# Substitutions in a minibinder against exodeoxyribonuclease 7 small subunit

The target is the exodeoxyribonuclease 7 small subunit from Porphyromonas.

Target sequence: MTDASNAQTEQPQQTYQEAITRIQEIVRLLETGDIEVDELTKLIEEATGLIQFCSTRLTSIDKEVSQLLQQLDESSE

Starting binder sequence: SIEAIKELLRQIRRALHRHRRVLDEIAGKIAEVVENVGSPRETIRLVAQILREVLADIAGDVAEIRSLLRQIERELEEMAAS

Predicted structure:
Amino acid sequence: MTDASNAQTEQPQQTYQEAITRIQEIVRLLETGDIEVDELTKLIEEATGLIQFCSTRLTSIDKEVSQLLQQLDESSE
Amino acid sequence: SIEAIKELLRQIRRALHRHRRVLDEIAGKIAEVVENVGSPRETIRLVAQILREVLADIAGDVAEIRSLLRQIERELEEMAAS
Repeated sequence: MTDASNAQTEQPQQTYQEAITRIQEIVRLLETGDIEVDELTKLIEEATGLIQFCSTRLTSIDKEVSQLLQQLDESSE
Repeated sequence: SIEAIKELLRQIRRALHRHRRVLDEIAGKIAEVVENVGSPRETIRLVAQILREVLADIAGDVAEIRSLLRQIERELEEMAAS
């Protein structure tokens, strides 16, 4: 089994935008593909996981913005 | 100015909170469809519809946040130049 480097592109979604792009592809597959039930289940689980990843990423970003706001408030006072 | 940057950051937080709430609700709606719809064809249709609607909302929220970030960059550049 070869180590996956970025050149082989088998890695999971790494950024918020990549997750959104994959969700768009899943929608396209659902609307145009000939999907079997077990493939449907896998696509739904993947979409749900991508949505949860995006939510977690937003929480992380919100914490960073909150900390920056607190620093700016402390500097002005 | 620092006050302008603070206001822009507050706007970003509001957009992030709204966006996160939509994502959390969508995950729940998809689970509900899977549990309650017995037809694979109807499940496909409903999930695709749900995902398409959330993608449209996401595009608007992302555009808003990008615009706010660009405004913050300009404020920082003006402060560094003064």

All structures and outcomes described here are computed predictions that have not been checked by measurement.

## Contacts along helix 1

Step 1 introduces K6H. Binder K6 lies against target L69, L72 and D73, forming a salt bridge with D73 and a hydrogen bond to S76. The variant is predicted to be a compromised binder relative to the starting design, which remains the parent sequence. The model cannot place this variant reliably, so the cause is uncertain.

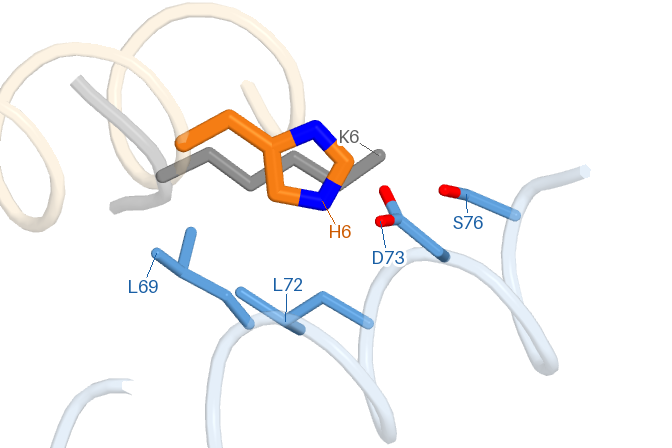
K6H beside target L69, L72, D73 and S76, with the old side chain in gray, the new one in orange and target residues in blue. Dashes in these pictures mark polar contacts in a single prediction; the description keeps to bonds found in a majority of the models.

Step 2 tests V34Y at the other end of helix 1, where the valine touches target I44. In the model, the substitution appears to compromise binding and is dropped. The tyrosine still meets target I44 and adds packing and a hydrogen bond with T41, so the contacts do not explain the decline.

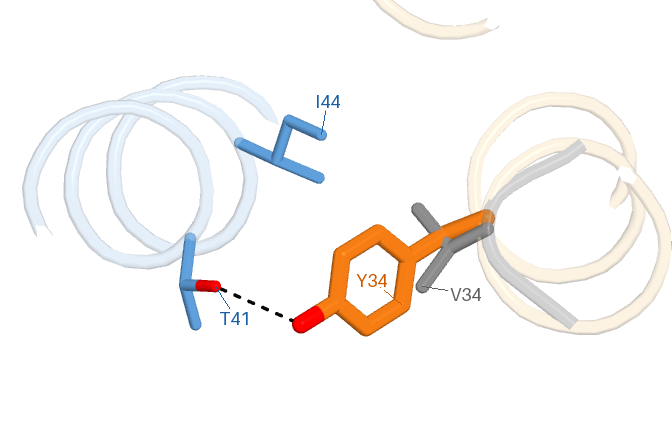
V34Y with target T41 and I44.

Step 3 makes R20K in the middle of helix 1, where the arginine rests on target L58. The resulting binder is a stronger predicted hit than the parent sequence, and R20K is carried forward. The lysine keeps that contact and gains a hydrogen bond to target S55. Its shorter side chain may position the positive charge better for the serine hydroxyl.

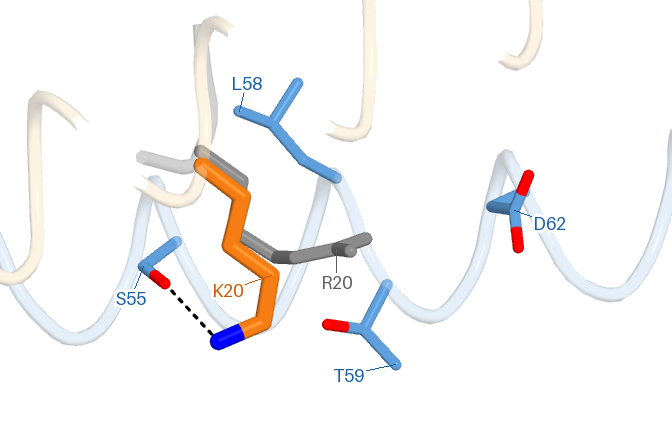
R20K with target S55, L58, T59 and D62.

Step 4 applies L16W to a helix 1 leucine that contacts target I61 and D62. Introducing it brings a decline in predicted binding, so leucine stays. The tryptophan extends across target L58, I61, D62 and V65, while binder R13 loses contact with target L69. The bulky ring may disturb neighboring packing even as it covers more surface.

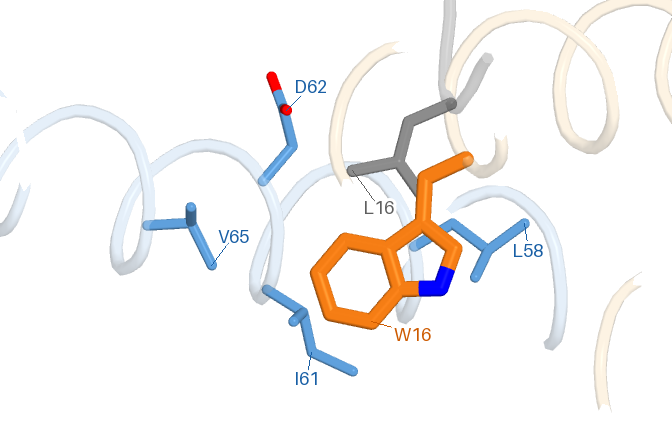
L16W with target L58, I61, D62 and V65.

## Hydrophobic packing on helix 2 and the polar site at target D62

Step 5 introduces I44A early in helix 2, where the isoleucine touches target L30 and L40. In its presence, modelled binding appears enhanced, and I44A joins the parent sequence. The alanine touches only target L30, but binder I26 now reaches target I51 and binder V47 reaches target L30. Removing a branched side chain probably lets the helices settle more closely together.

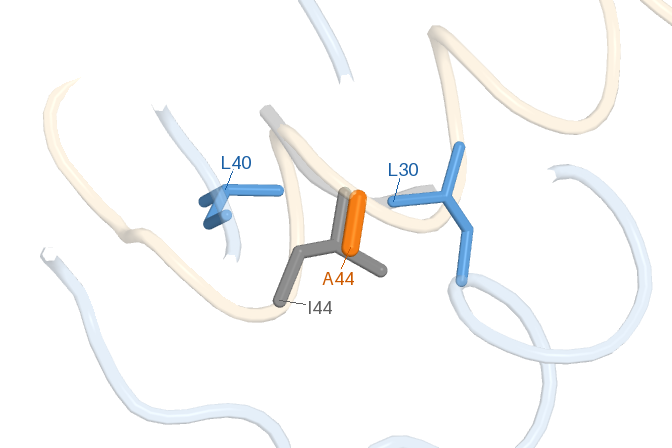
Binder I44A with target L30 and L40.

Step 6 tests R13S on helix 1. The arginine forms a salt bridge with target D62 and runs along V65, S66 and L69. The computed affinity conferred by R13S trails that of the parent sequence, which is retained. Serine hydrogen-bonds to target D62 but supplies neither the charge nor the long aliphatic stem, a likely reason for the decline. Binder I26 also loses its contact with target I51.

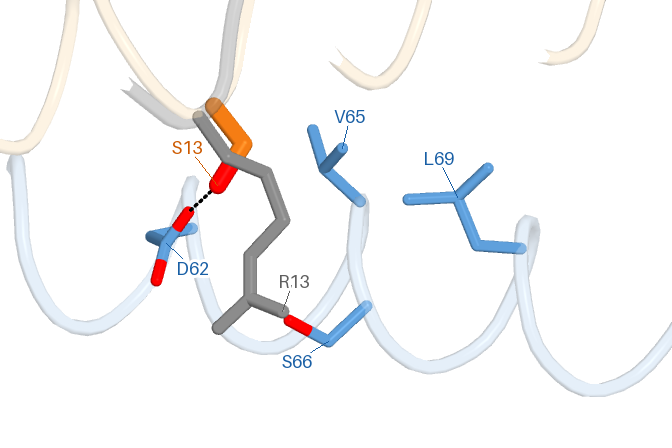
R13S with target D62, V65, S66 and L69.

Step 7 makes L51V on helix 2, where the leucine sits among target I23, V27 and A47. The variant behaves in the model as a poorer binder and is set aside. Valine reaches only target V27. Binder A44 gains target L40, but binder V34, T43 and A48 lose target I44, L40 and L30, respectively. The cost may reflect how the β-branched valine alters the surrounding fit, rather than its smaller size alone.

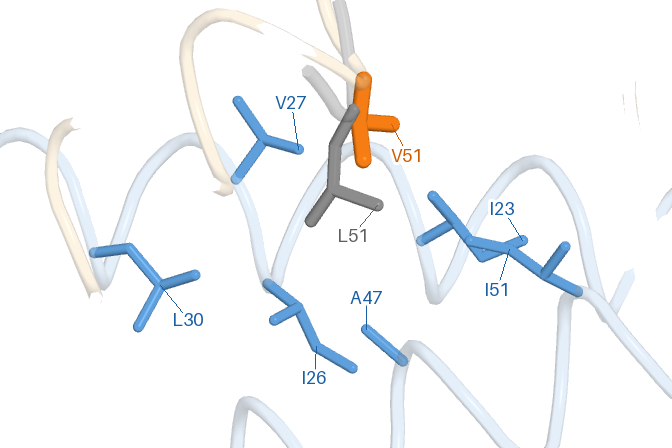
Binder L51V with target I23, I26, V27, L30, A47 and I51.

## The patch around target Y16 and I20

Step 8 combines I58A/D61F on helix 2. Binder I58 contacts target Y16 and I20, whereas binder D61 has no stable partner on the target. According to the calculation, the pair appears to boost binding, and both substitutions are carried forward. Binder A58 keeps target I20, F61 lies against target Y16 and L58, and binder H19 gains packing with Y16. Contacts of binder I26 with target I51 and binder A44 with target L30 are lost. An aromatic ring plausibly suits this largely nonpolar patch better than a carboxylate, and alanine may leave it room, but neither substitution is tested alone.

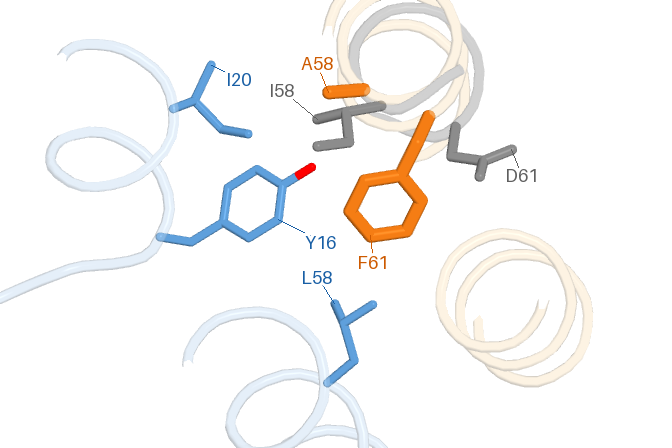
Binder I58A/D61F with target Y16, I20 and L58.

Step 9 combines I5T/A58L. Binder I5, on helix 1, only grazes target L72, and binder A58 touches target I20. This binder is a far weaker predicted hit than the parent sequence, and neither substitution is kept. The threonine remains marginal to the interface, while the leucine contacts target Y16 and I20. Leucine might crowd binder F61, or threonine, which favors helices less, might destabilize helix 1. The contacts do not settle which is responsible.

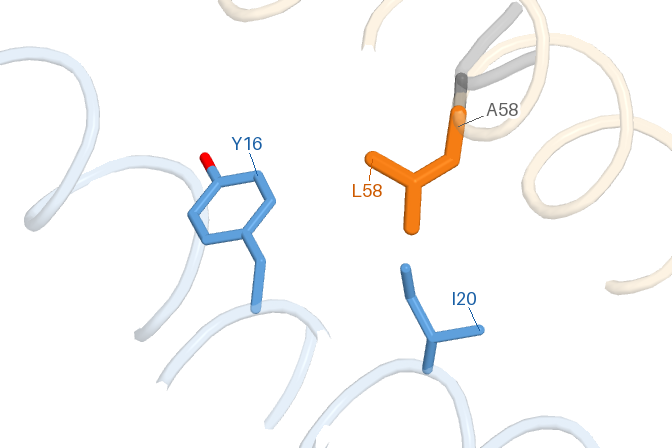
Binder A58L with target Y16 and I20.

## The outer surface and the ends of helix 1

Step 10 introduces E53A at a helix 2 position with no persistent target contact. It produces no appreciable shift in predicted binding and is not adopted. The alanine also stays clear of the target, which probably explains why the charge is dispensable.

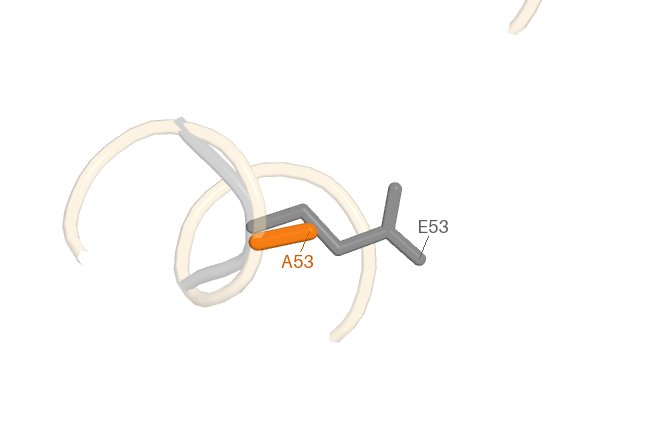
E53A, with no target residue near enough to be drawn.

Step 11 makes R21K on helix 1, where the arginine has no lasting contact with the target. With lysine present, modelled binding appears unaffected, and the parent sequence stands. The new side chain preserves the charge and likewise finds no partner. The same exchange at neighboring binder position 20 presumably matters because that residue faces the target.

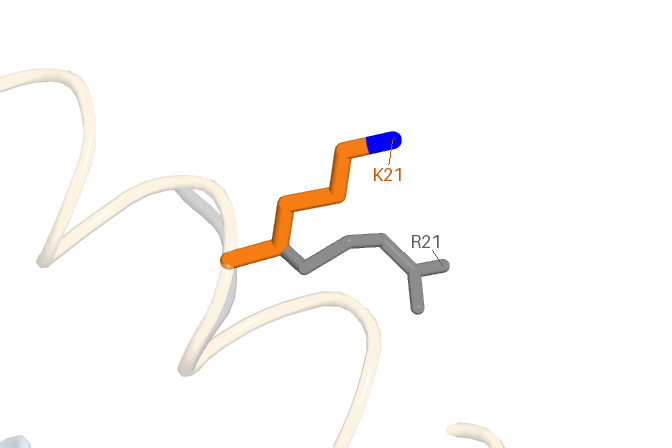
R21K, with no target residue close enough to show.

Step 12 tests V34R, replacing the valine that touches target I44. The expected affinity roughly equals that of the parent sequence, so valine stays. Arginine maintains the contact and adds a salt bridge to target E45. Such an ion pair may do little more than repay the cost of desolvating and ordering a flexible side chain.

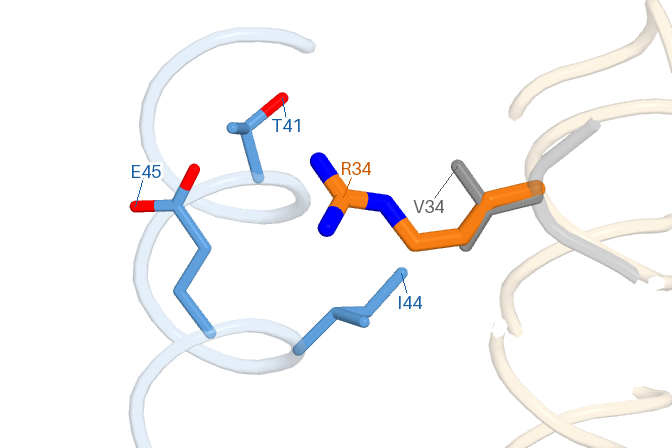
V34R with target T41, I44 and E45.

Step 13 repeats K6H in the current parent sequence, where the lysine still engages target L69, L72, D73 and S76. The variant is predicted to be an equivalent binder and is not carried forward. Histidine touches target L69 and hydrogen-bonds to D73, without the salt bridge. The contrast with step 1 suggests that the intervening substitutions make the complex less dependent on this lysine.

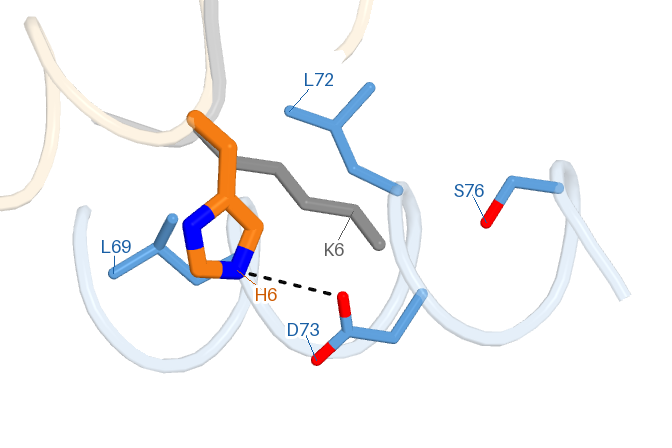
K6H with target L69, L72, D73 and S76.

## The target-facing side of helix 2 and accompanying helix 1 sites

Step 14 applies L51A to the leucine that contacts target I23, V27 and A47. In the model, the substitution appears neutral, and leucine is retained. Alanine only brushes target V27, and binder V34, T43 and V47 lose target I44, L40 and L30, respectively. However, binder R41 gains a hydrogen bond to the backbone of target I35 and a contact with L40, while binder A44 regains target L30. This repacking may offset the losses. Because L51V was tested in an earlier parent sequence, the two results do not directly compare alanine with valine.

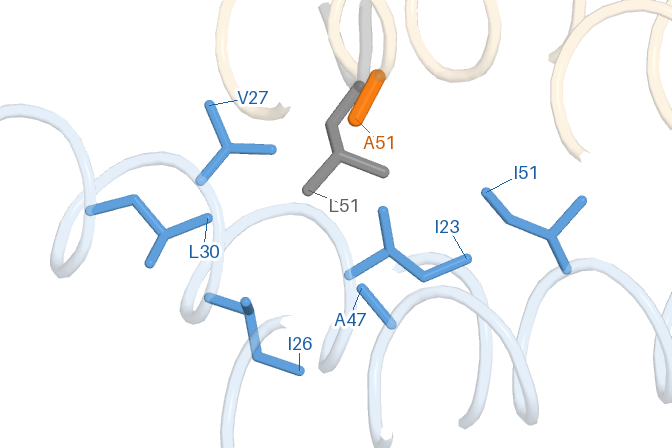
Binder L51A with target I23, I26, V27, L30, A47 and I51.

Step 15 introduces P40R at the start of helix 2, where the proline rests against target V37. The resulting binder is predicted to be a hit comparable to the parent sequence, which is unchanged. Arginine contacts target V37 and L40 and hydrogen-bonds to the backbone of I35. These additions may be balanced by the loss of proline's rigidity.

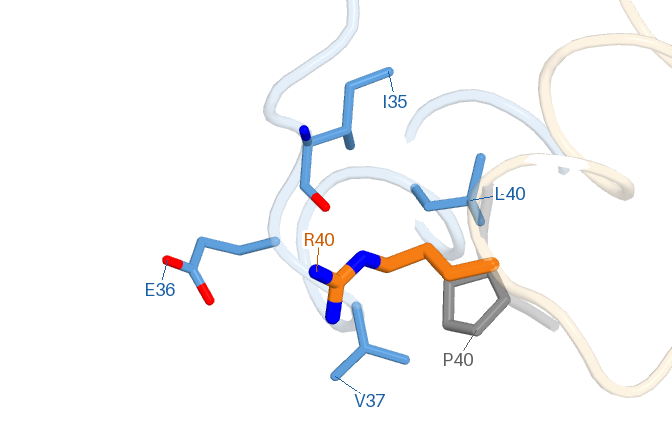
Binder P40R with target I35, E36, V37 and L40.

Step 16 makes T43I one turn further along, where the threonine touches target L40. Introducing it leaves computed binding essentially unchanged, and threonine stays. Isoleucine meets the same leucine and nothing else, so its greater hydrophobicity seems to go unused.

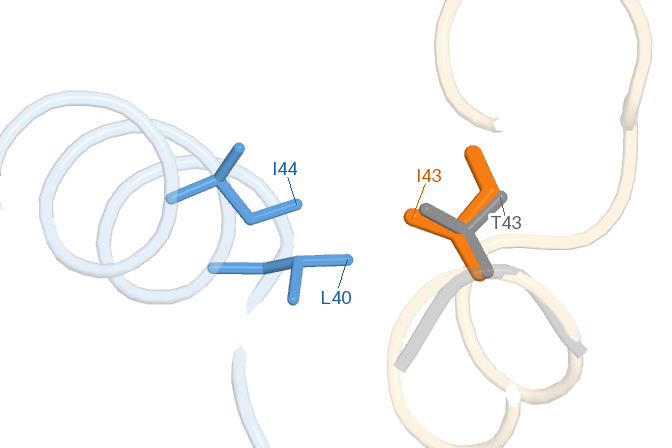
T43I with target L40 and I44.

Step 17 tests P40F, again replacing the proline beside target V37. In its presence, predicted binding appears unaffected, and it is not kept. The ring contacts target V37 and L40. With proline, arginine and phenylalanine performing alike, this position seems to place few demands on side-chain chemistry.

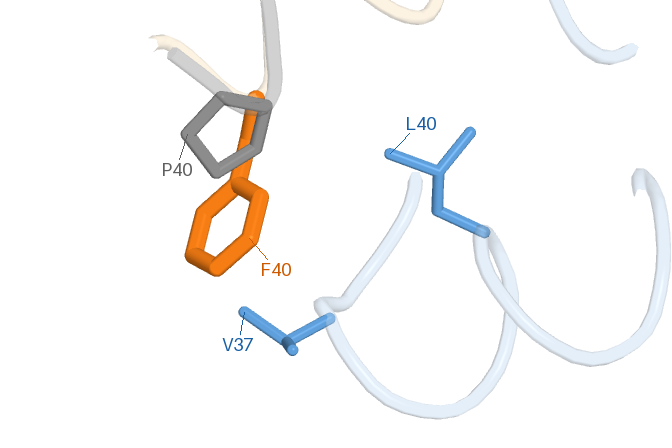
Binder P40F with target V37 and L40.

Step 18 combines R10T/A48H. Binder R10, on helix 1, contacts target L69, and binder A48, on helix 2, contacts target L30 and E31. The modelled affinity about matches that of the parent sequence, and neither substitution is adopted. Threonine scarcely reaches target L69, while histidine adds target V27 to the alanine's contacts. Binder A44 and L55 gain target L40 and V27, respectively, whereas binder V34, T43 and V47 lose target I44, L40 and L30. Gains and losses may cancel, although the separate effects are unknown.

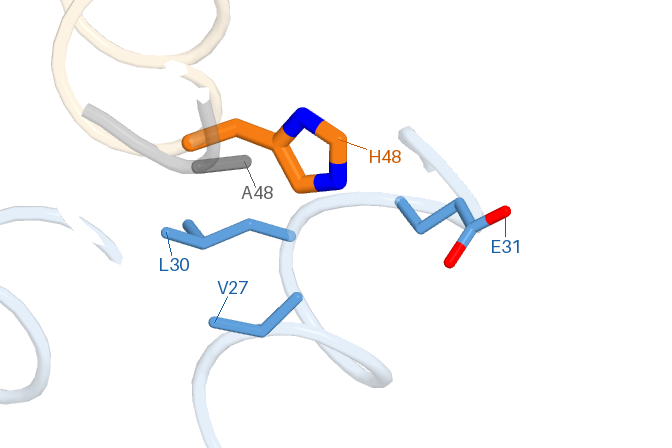
A48H with target V27, L30 and E31.

Step 19 combines V34H/F61I. Binder V34 touches target I44, and binder F61 lies against target Y16 and L58. The variant is predicted to be a compromised binder and is discarded. Histidine preserves the contact with target I44, but the new isoleucine finds no stable partner. Binder L16 loses target L58 and binder K20 loses a hydrogen bond to target T59, although binder A44 regains target L30. Loss of the aromatic packing is a plausible cause, but a contribution from V34H cannot be excluded.

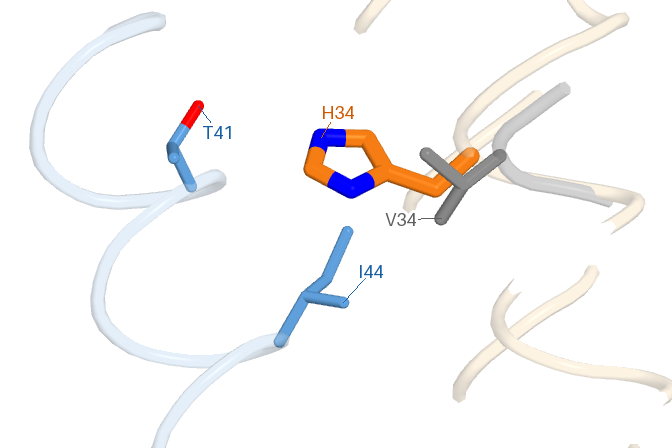
V34H with target T41 and I44.

## The interface as a whole

The best design is R20K/I44A/I58A/D61F, reached at step 8. It is predicted to bind far better than the starting design, and its interface is modelled with confidence.

Final binder sequence: SIEAIKELLRQIRRALHRHKRVLDEIAGKIAEVVENVGSPRETARLVAQILREVLADAAGFVAEIRSLLRQIERELEEMAAS

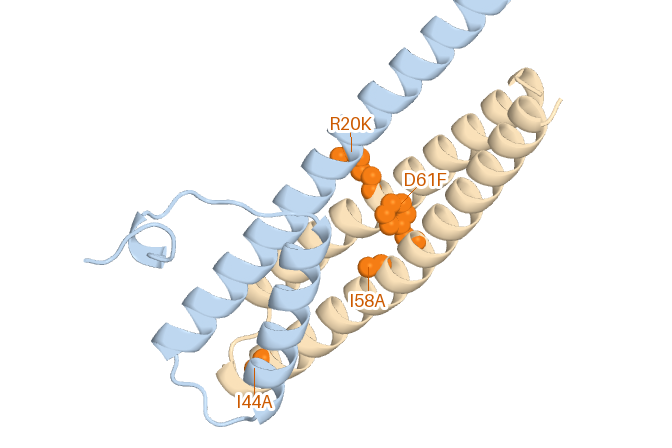
The final complex, with the target in pale blue, the binder in pale orange and the side chains that differ from the start as orange spheres.

The predictions favor a binder that lays nonpolar side chains along the target's helices and flanks them with matched polar groups. On helix 1, binder L9, L16 and L23 cover the target surface from I51 to L69. A long, positively charged residue is favored at binder position 13, where arginine pairs with target D62, and lysine is preferred to arginine at position 20, beside target S55 and T59. Binder H17, H19 and D24 add hydrogen bonds but are not varied. Binder K6 pairs with target D73 and is the safer choice, although the final design tolerates histidine there.

On helix 2, binder V47, A48, L51 and L55 cover the surface around target I23, V27 and L30, and binder R52 pairs with target E31. The model favors a small residue at binder position 44, and alanine at 58 together with phenylalanine at 61 for the patch around target Y16.

The predictions argue against serine at binder position 13, tryptophan at 16, tyrosine at 34 and valine at 51, and against the pairs V34H/F61I and especially I5T/A58L. Extra contacts at binder positions 34 and 40 bring no predicted benefit, which suggests that the fit of whole helices matters more to this target than the reach of any one side chain.